Shaping a nanobody interface with a gamma carbonic anhydrase family protein

A lysine on one of the target's strands marks this site: a tyrosine and a phenylalanine of the nanobody binder lie against it, and the tyrosine also hydrogen-bonds to it. The target is a bacterial protein of the gamma carbonic anhydrase family. All structures and binding effects described here are computed, and none is measured.

Target sequence: MILEYKGHRPKIGKNVFIAPTAVVIGKVDVGDNASIWYGSVIRGDRDTITIGENVNIQDNCILHTDPGQPVVIGDGATVGHAAVVHGCTVEKNSLIGIQAVVLNGAVIKEGSVVGSGAVVREGQRVGPFHLVAGVPAKLKKELDKSILRQHAGTTETYRQLAAEHRRIHSPVAGRAQRGEKNRGS

Starting nanobody: EVQLVESGGGLVQPGGSLRLSCAASRFYEGITYMYWVRQAPGKGLEWVSEIHVAGGKTKYPDSVKGRFTISRDNAKNTLYLQMNSLRPEDTAVYYCAAFQLIIRWGGISIFEYRGQGTLVTVSS

This is the structural model for those sequences.
């Protein structure tokens, strides 16, 4: 669902997949080829949310803001299932792990990985090319730039999945369902 | 299953040299770096060297920098630790380890592998 809030309607780029159960509301910009998956809530009602190109926001994610604390997701980033990204910056080609929490003012710099279940504290700066994990998140390993190949693999997979899932919800799929013969009852 | 098997430990005099080897039974995609850690008697694990699989960058703590050299033979799936100018405080069980990070299917999987260790004793 794409919803207006106080005169602000989300701006959606080309070839974007938004699952039917996702909610995108208010001051939200979504870059080309991004995908927003089932059950996710992207609520730009207190400040802006900017989602770059080729980003995937997986199932049941929450992206929200506070005044002066916008959300910025750089190109090619991955936000894993059930992650919470609140008032922070995720730079390009970074990965936010499943059920991770990234809080106001945090910066996840290019190519970094936030481990599953980790909590990145307010104002915490991660990266570039760091693996952080735990509660609170702490540096576990410095990553070689070759990690970008794995990041690209994930974004390509989600681009392909988005195309497939878009067809499930397209008017062509709806026409196939409406094409069932009229059966008397 | 990945198995790491260390060898080359033994007794050596101070100032001597020793080369440790670590054979991997299988090499898995997604291993981002390999490293050596050691555990002296009654102490915790101490990192002593690492090598990044891509690009071959190496890192050492100050305690061993200039004396220890980590290297890899990709054809043999073998990691090496060349230890020179050995000191009594280098006495420890040395472990070969690997860190695997797999990014797929919307998730992150992290696996850490460590061998059973090889004893190095430095004494006169």
């Amino acid at each position: 669902m794409i919803l207006e809030y106080k005169g602000h309607r989300p701006k959606i780029g080309k070839n974007v997949f938004i699952a039917p159960t996702a909610v995108v509301i208010g001051k939200v910009d979504v870059g080309d080829n991004a995908s927003i998956w089932y059950g996710s809530v992207i609520r730009g009602d207190r400040d802006t949310i900017t989602i770059g190109e080729n980003v995937n926001i997986q199932d049941n994610c929450i992206l929200h803001t506070d005044p002066g604390q916008p959300v910025v997701i750089g190109d090619g980033a991955t936000v894993g299932h059930a992650a919470v990204v609140h008032g922070c910056t995720v730079e390009k080609n970074s990965l936010i792990g499943i059920q991770a929490v990234v809080l106001n003012g945090a910066v996840i710099k290019e190519g970094s990985v936030v481990g599953s279940g980790a909590v990145v504290r307010e104002g915490q700066r991660v990266g570039p090319f760091h693996l952080v994990a735990g509660v609170p998140a702490k540096l576990k390993k410095e990553l070689d730039k070759s990690i970008l190949r794995q990041h690209a693999g994930t974004t390509e997979t989600y681009r392909q999945l988005a195309a497939e899932h878009r067809r499930i919800h397209s008017p062509v799929a709806g026409r196939a369902q409406r094409g069932e013969k009229n059966r008397g009852s | 299953e990945v198995q790491l098997v260390e060898s080359g430990g033994g007794l050596v005099q101070p100032g001597g040299s020793l080369r440790l080897s670590c054979a991997a039974s299988r090499f898995y995609e997604g291993i981002t770096y390999m490293y050596w850690v050691r555990q002296a008697p009654g102490k915790g694990l101490e990192w002593v060297s690492e090598i990044h699989v891509a690009g071959g960058k190496t890192k050492y703590p100050d305690s061993v920098k200039g004396r220890f050299t980590i290297s890899r033979d990709n054809a043999k799936n073998t990691l090496y630790l060349q230890m020179n100018s050995l000191r009594p405080e280098d006495t420890a069980v040395y472990y070969c380890a690997a860190f695997q990070l797999i990014i797929r299917w919307g998730g992150i999987s992290i696996f850490e592998y460590r061998g059973q260790g090889t004893l190095v004793t430095v004494s006169s």

Numbering runs sequentially along each chain, without an antibody scheme. The lysine is target K141, and its aromatic partners are binder Y33 in CDR1 and F99 in CDR3. Binder K59 in CDR2 forms a salt bridge with target E142. Further along CDR3, L101, I103, I108 and I110 cover a largely nonpolar surface that includes target L95, V113, L131 and I147. Each trial mutates the best design so far, called the reference, and is compared with it.

Trial 1. Assessed with G106→Y in CDR3, the binder is predicted to underperform the reference. The glycine only grazes target Q58, G80, H81, I98 and Y158. The tyrosine variant cannot be placed reliably on the target, so its contacts are unknown, but a ring may be too large for a spot where the backbone passes so close. Glycine stays.

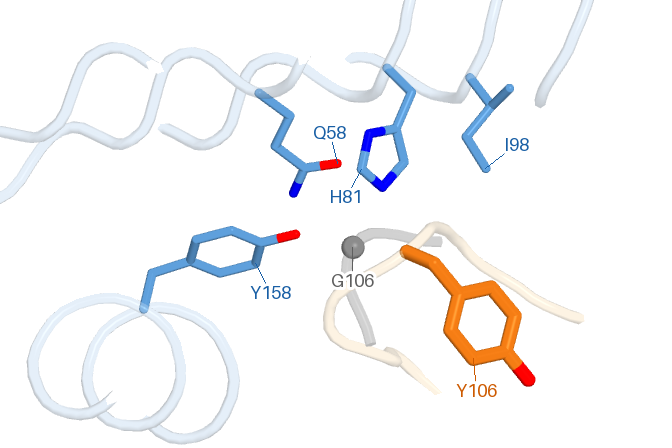
G106→Y is shown with the old residue in gray, the new side chain in orange, and target Q58, H81, I98 and Y158 in blue. The close-ups each come from a single predicted structure, whose polar contacts are dashed; the discussion ignores those that don't recur across predictions.

Trial 2. Grafting I108→V onto the reference improves its predicted grip on the target. In CDR3, the isoleucine rests against target L95, G97 and V113. Valine keeps these contacts, adds target G115 and hydrogen-bonds through its backbone to target S116. Being a carbon smaller, it plausibly lets the main chain settle closer. Binder L101 loses its contact with target I147, and binder I103 its backbone hydrogen bond to target Q150, but the balance is favorable and V108 is carried forward.

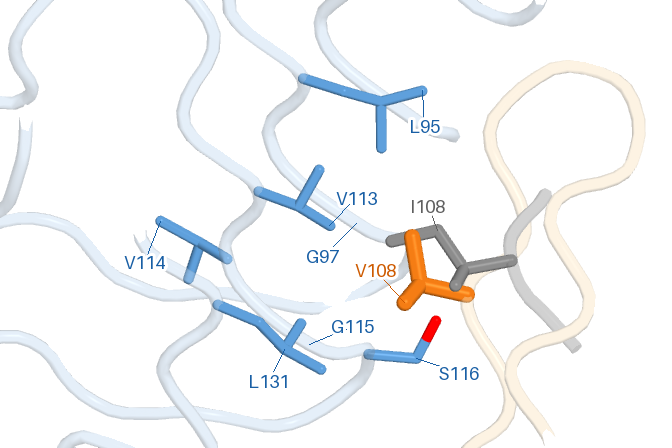
I108→V is shown among target L95, G97, V113, G115 and S116.

Trial 3. With L101→W in CDR3, the binder is expected to bind the target less avidly. The leucine makes a nonpolar contact with target L131, whereas the tryptophan variant has no dependable modelled arrangement. The broad, rigid indole may be hard to accommodate here, and the reference keeps L101.

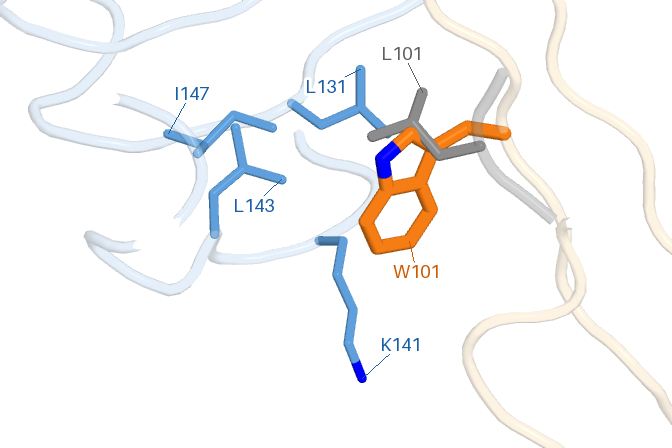
L101→W appears beside target L131, K141, L143 and I147.

Trial 4. Assessed with I103→S and G106→M, both in CDR3, the binder is predicted to fall far short of the reference. Before the change, binder I103 leans on target I147, and binder G106 shares a backbone-to-backbone hydrogen bond with target I98. Afterward, the binder's position is uncertain. Serine removes nonpolar surface and methionine adds bulk at a close approach, so either could be responsible. Neither is kept.

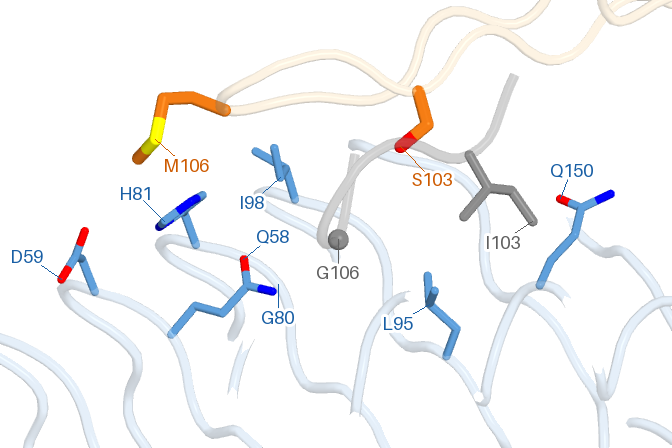
I103→S and G106→M are laid onto the earlier design's pose, near target Q58, G80, H81, L95, I98 and Q150.

Trial 5. Introducing V108→D leaves the computed grip about the same. Aspartate gives up valine's packing against target L95, G97 and V113, but still touches G115 and forms hydrogen bonds with S116, including its backbone. Elsewhere, binder L101 reaches target L143, and the backbone of binder I103 regains its bond to target Q150. These gains appear to offset the lost packing. With no net advantage, V108 remains.

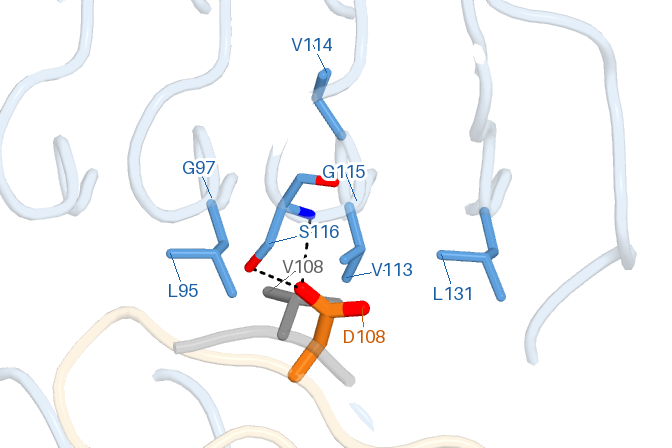
V108→D is shown with target L95, G97, V113, G115 and S116.

Trial 6. With G106→D, the binder is predicted to bind far less avidly. Glycine pairs its backbone with that of target I98, while the aspartate variant yields no trustworthy placement. Because this mutation stands alone, it shows that a change at 106 is enough for a large loss. As tyrosine also fares poorly, the likely requirement is glycine's small size or its unusual backbone freedom. G106 is retained.

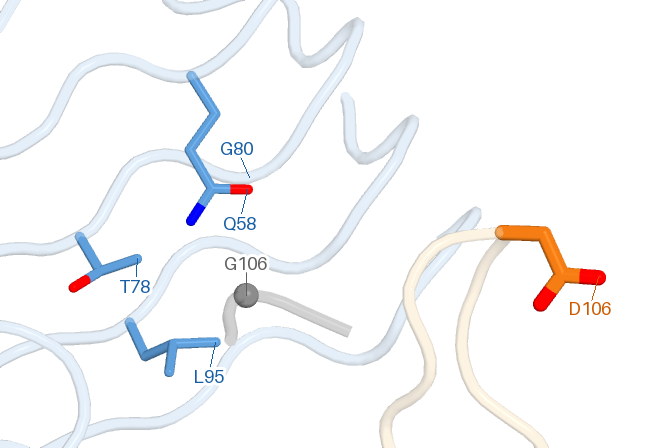
G106→D is overlaid on the earlier design's pose, with target Q58, T78, G80 and L95.

Trial 7. Assessed with V108→P, the modelled binder underperforms the reference. Proline preserves the packing against target L95, G97, V113 and G115, but the backbone hydrogen bond to target S116 disappears, consistent with proline having no amide hydrogen to donate. New contacts from binder L101 to target L143, I147 and Q150 do not make up the difference. Valine and aspartate both bond to target S116, while the less favored isoleucine and proline do not, which suggests that this link matters. V108 stays.

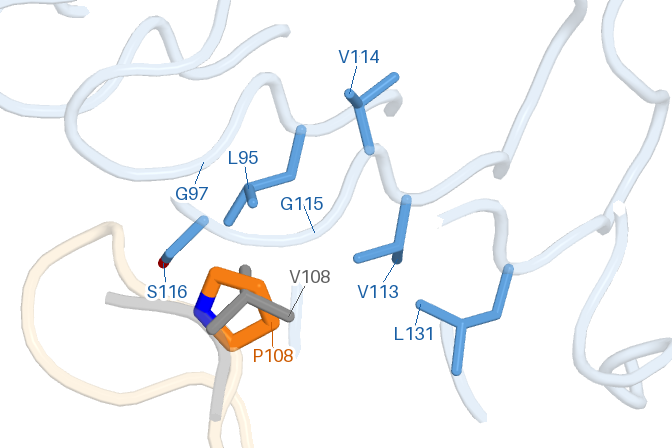
V108→P is drawn against target L95, G97, V113, G115 and S116.

Trial 8. Grafting Y35→N in CDR1 and L101→Y in CDR3 onto the reference leaves its predicted grip essentially unchanged. Binder Y35 lies against target K141, which the shorter asparagine hardly reaches. Binder Y101 keeps leucine's contact with target L131 and adds L143, while the backbone of binder I103 bonds to target Q150. A loss and a gain may cancel, or both may be minor. Position 101 evidently accepts tyrosine's ring in this setting, despite the result with the larger tryptophan. Neither mutation is adopted.

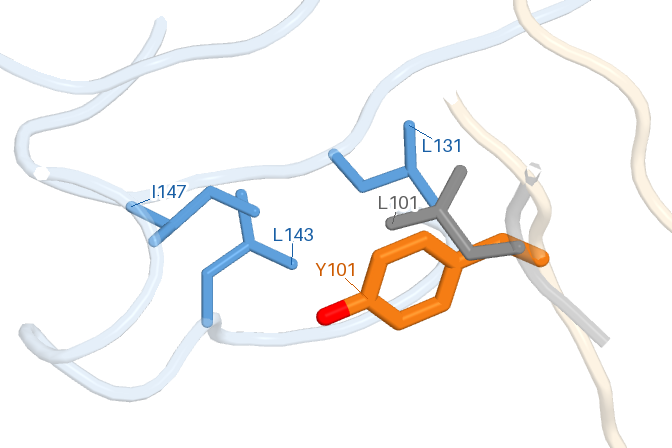
L101→Y is shown beside target L131, L143 and I147.

Trial 9. With I103→T, the binder is expected to bind much as before. Isoleucine's contact with target I147 gives way to threonine's contact with target V113, and both the backbone and the hydroxyl hydrogen-bond to target Q150. Binder L101 also meets target L143, and the backbone of binder W105 bonds to target T154. Threonine is branched like isoleucine and seems to repay its smaller nonpolar surface with polar bonding. The reference keeps I103.

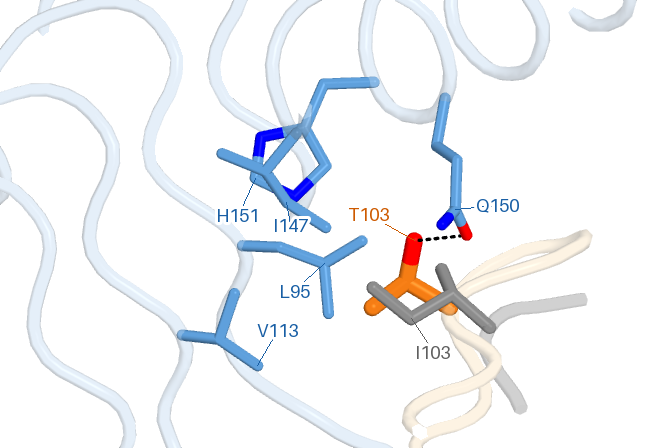
I103→T appears with target L95, V113, I147, Q150 and H151.

Trial 10. Assessed with W105→F and I110→F, both in CDR3, the binder is predicted to outperform the reference. Binder W105 touches target T157 and makes backbone hydrogen bonds to target Q58 and Y158. Phenylalanine loses those bonds and lies along target T154, T157 and Y158. At 110, isoleucine meets only target L131, whereas phenylalanine spreads over target L131, A133 and K140. Wider coverage of these strand residues is a plausible benefit, although the trial does not separate the mutations. Both are carried forward.

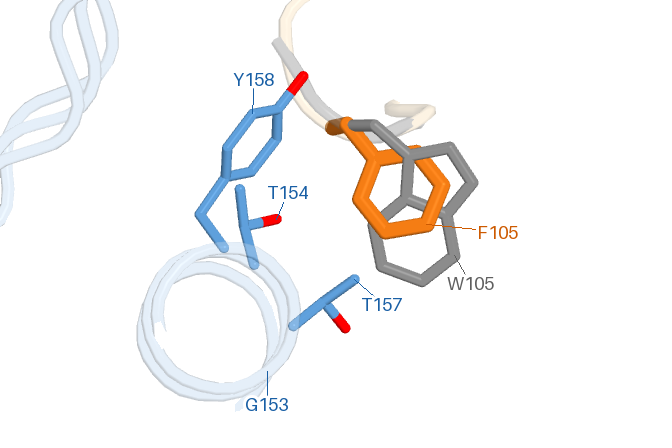
W105→F is shown alongside target G153, T154, T157 and Y158.

Trial 11. Adding H52→S in CDR2 improves the computed grip on the target. Histidine rests against target D144, which serine only brushes, and binder Y33 gains a contact with target L143. The local contacts do not explain the improvement, though removing the ring may let the neighboring CDR1 sit more snugly. S52 joins the reference.

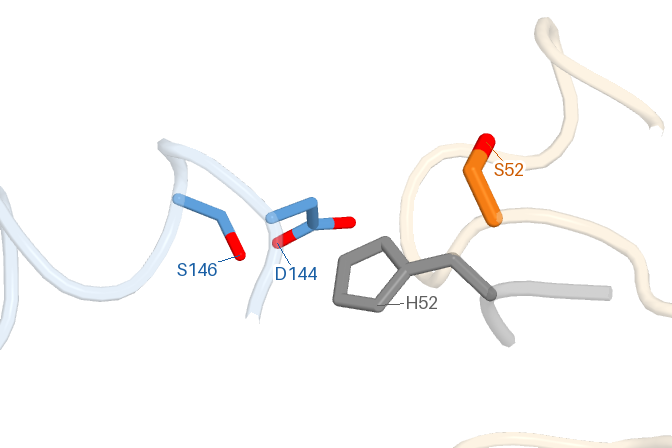
H52→S is drawn near target D144 and S146.

Trial 12. With G106→N and V108→L, the binder is predicted to bind far less avidly. In the reference, the backbones at these positions bond to target I98 and S116 respectively, and the valine fits against target V113 and G115. No reliable complex emerges for the variant. Both mutations enlarge residues where CDR3 runs close to the target, so crowding is a reasonable inference. Given the earlier losses at 106, leucine's own effect cannot be judged. Both are discarded.

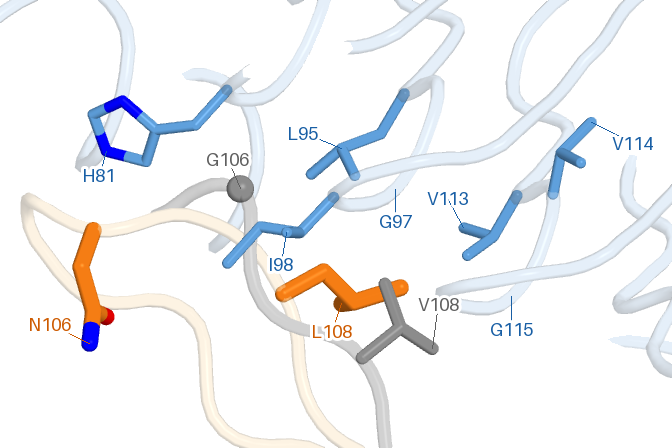
G106→N and V108→L are shown with target H81, L95, G97, I98, V113 and G115.

Trial 13. Assessed with G55→S in CDR2 and F105→G in CDR3, the modelled binder outperforms the reference. Binder G55 has no persistent contact, but serine there hydrogen-bonds to target D144, as binder S52 now does too. Small hydroxyl donors suit a carboxylate well. At 105, glycine surrenders the ring's packing against target T154 and T157 and merely skims the surface, while binder L101 gains target L143. The new bonds may outweigh the lost packing, or glycine may relax the loop. The pair is carried forward without separate credit.

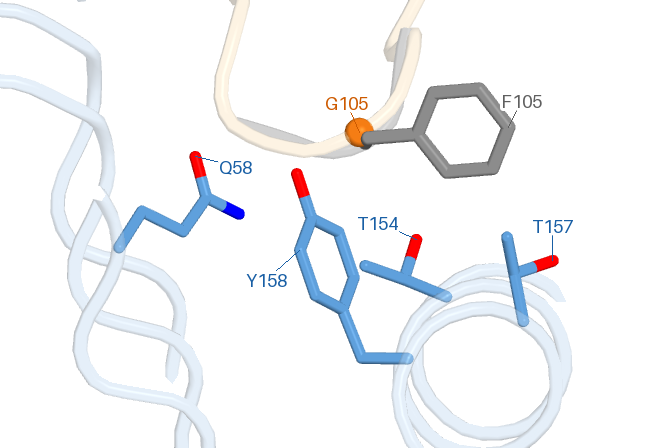
F105→G appears beside target Q58, T154, T157 and Y158.

Trial 14. Grafting F99→S and G106→W onto the reference's CDR3 greatly loosens its predicted grip. Binder F99 covers target L131 and K141, and binder G106 holds its backbone bond to target I98. The variant cannot be positioned with any certainty. Tryptophan fits the pattern of losses at 106, and removing the ring at 99 may add to the cost, but their shares are unknown. Neither mutation is kept.

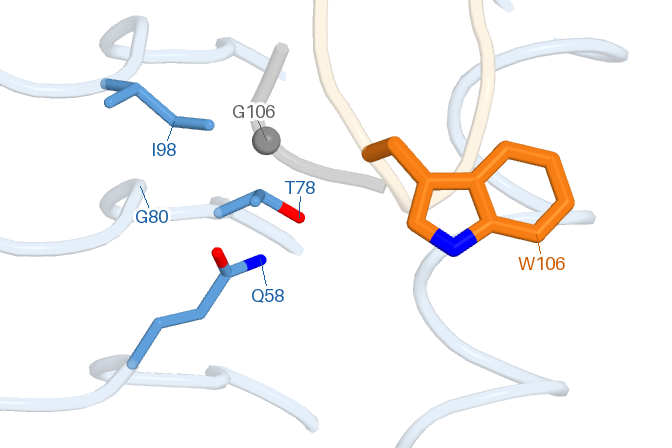
G106→W is laid onto the earlier design's pose, near target Q58, T78, G80 and I98.

Trial 15. With E50→W in CDR2 and I103→Q in CDR3, the binder is expected to bind far less avidly. Binder E50 forms a salt bridge with target K141, whereas tryptophan finds no lasting partner. At 103, glutamine hydrogen-bonds to target H151 but loses isoleucine's packing against target V113 and Q150 and its backbone bond to Q150. Binder I31, Y33 and L101 also lose their packing with target I147, K141 and L143 respectively. A new salt bridge from binder E112 to target K141 apparently cannot compensate. Either mutation could drive the disruption, and both are rejected.

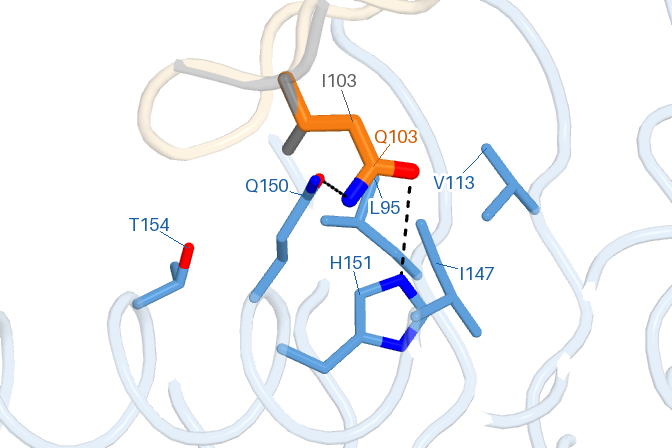
I103→Q is shown among target V113, I147, Q150, H151 and T154.

The best design overall is the reference established in trial 13. It differs from the start by H52→S, G55→S, W105→G, I108→V and I110→F. It is predicted to bind far better than the start, and its interface is modelled with confidence.

Final nanobody: EVQLVESGGGLVQPGGSLRLSCAASRFYEGITYMYWVRQAPGKGLEWVSEISVASGKTKYPDSVKGRFTISRDNAKNTLYLQMNSLRPEDTAVYYCAAFQLIIRGGGVSFFEYRGQGTLVTVSS

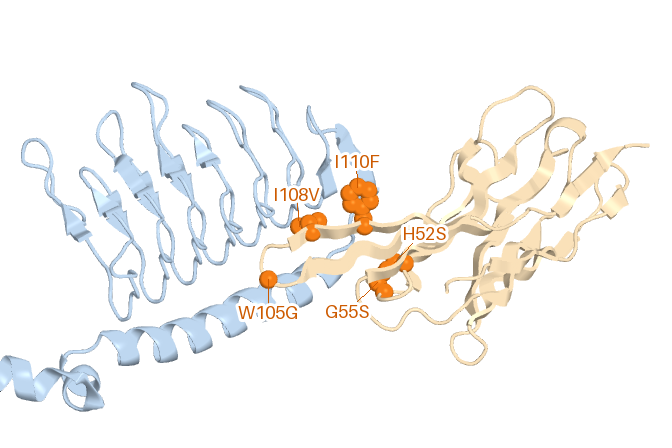
The final complex is shown with the target in pale blue, the binder in pale orange, and the side chains that differ from the start as orange spheres.

The predictions favor a binder whose CDR3 backbone lies close to the target's loops. Glycine at 106 pairs with target I98, and a compact residue at 108 bonds to target S116, with valine and aspartate performing alike. Nonpolar side chains surround this segment: binder F99, L101 and F110 gather around target L131, while isoleucine at 103, or the similarly branched threonine, meets target V113 and Q150. Position 105 needs no large side chain, at least alongside S55.

At the charged part of the site, the favored design pairs binder E50 with target K141 and binder K59 with target E142, and offers serines at 52 and 55 to target D144. Binder Y33 covers target K141 and L143, and binder I31 rests on target I147. The predictions argue against replacing G106, placing proline at 108 or tryptophan at 101, and combining tryptophan at 50 with glutamine at 103.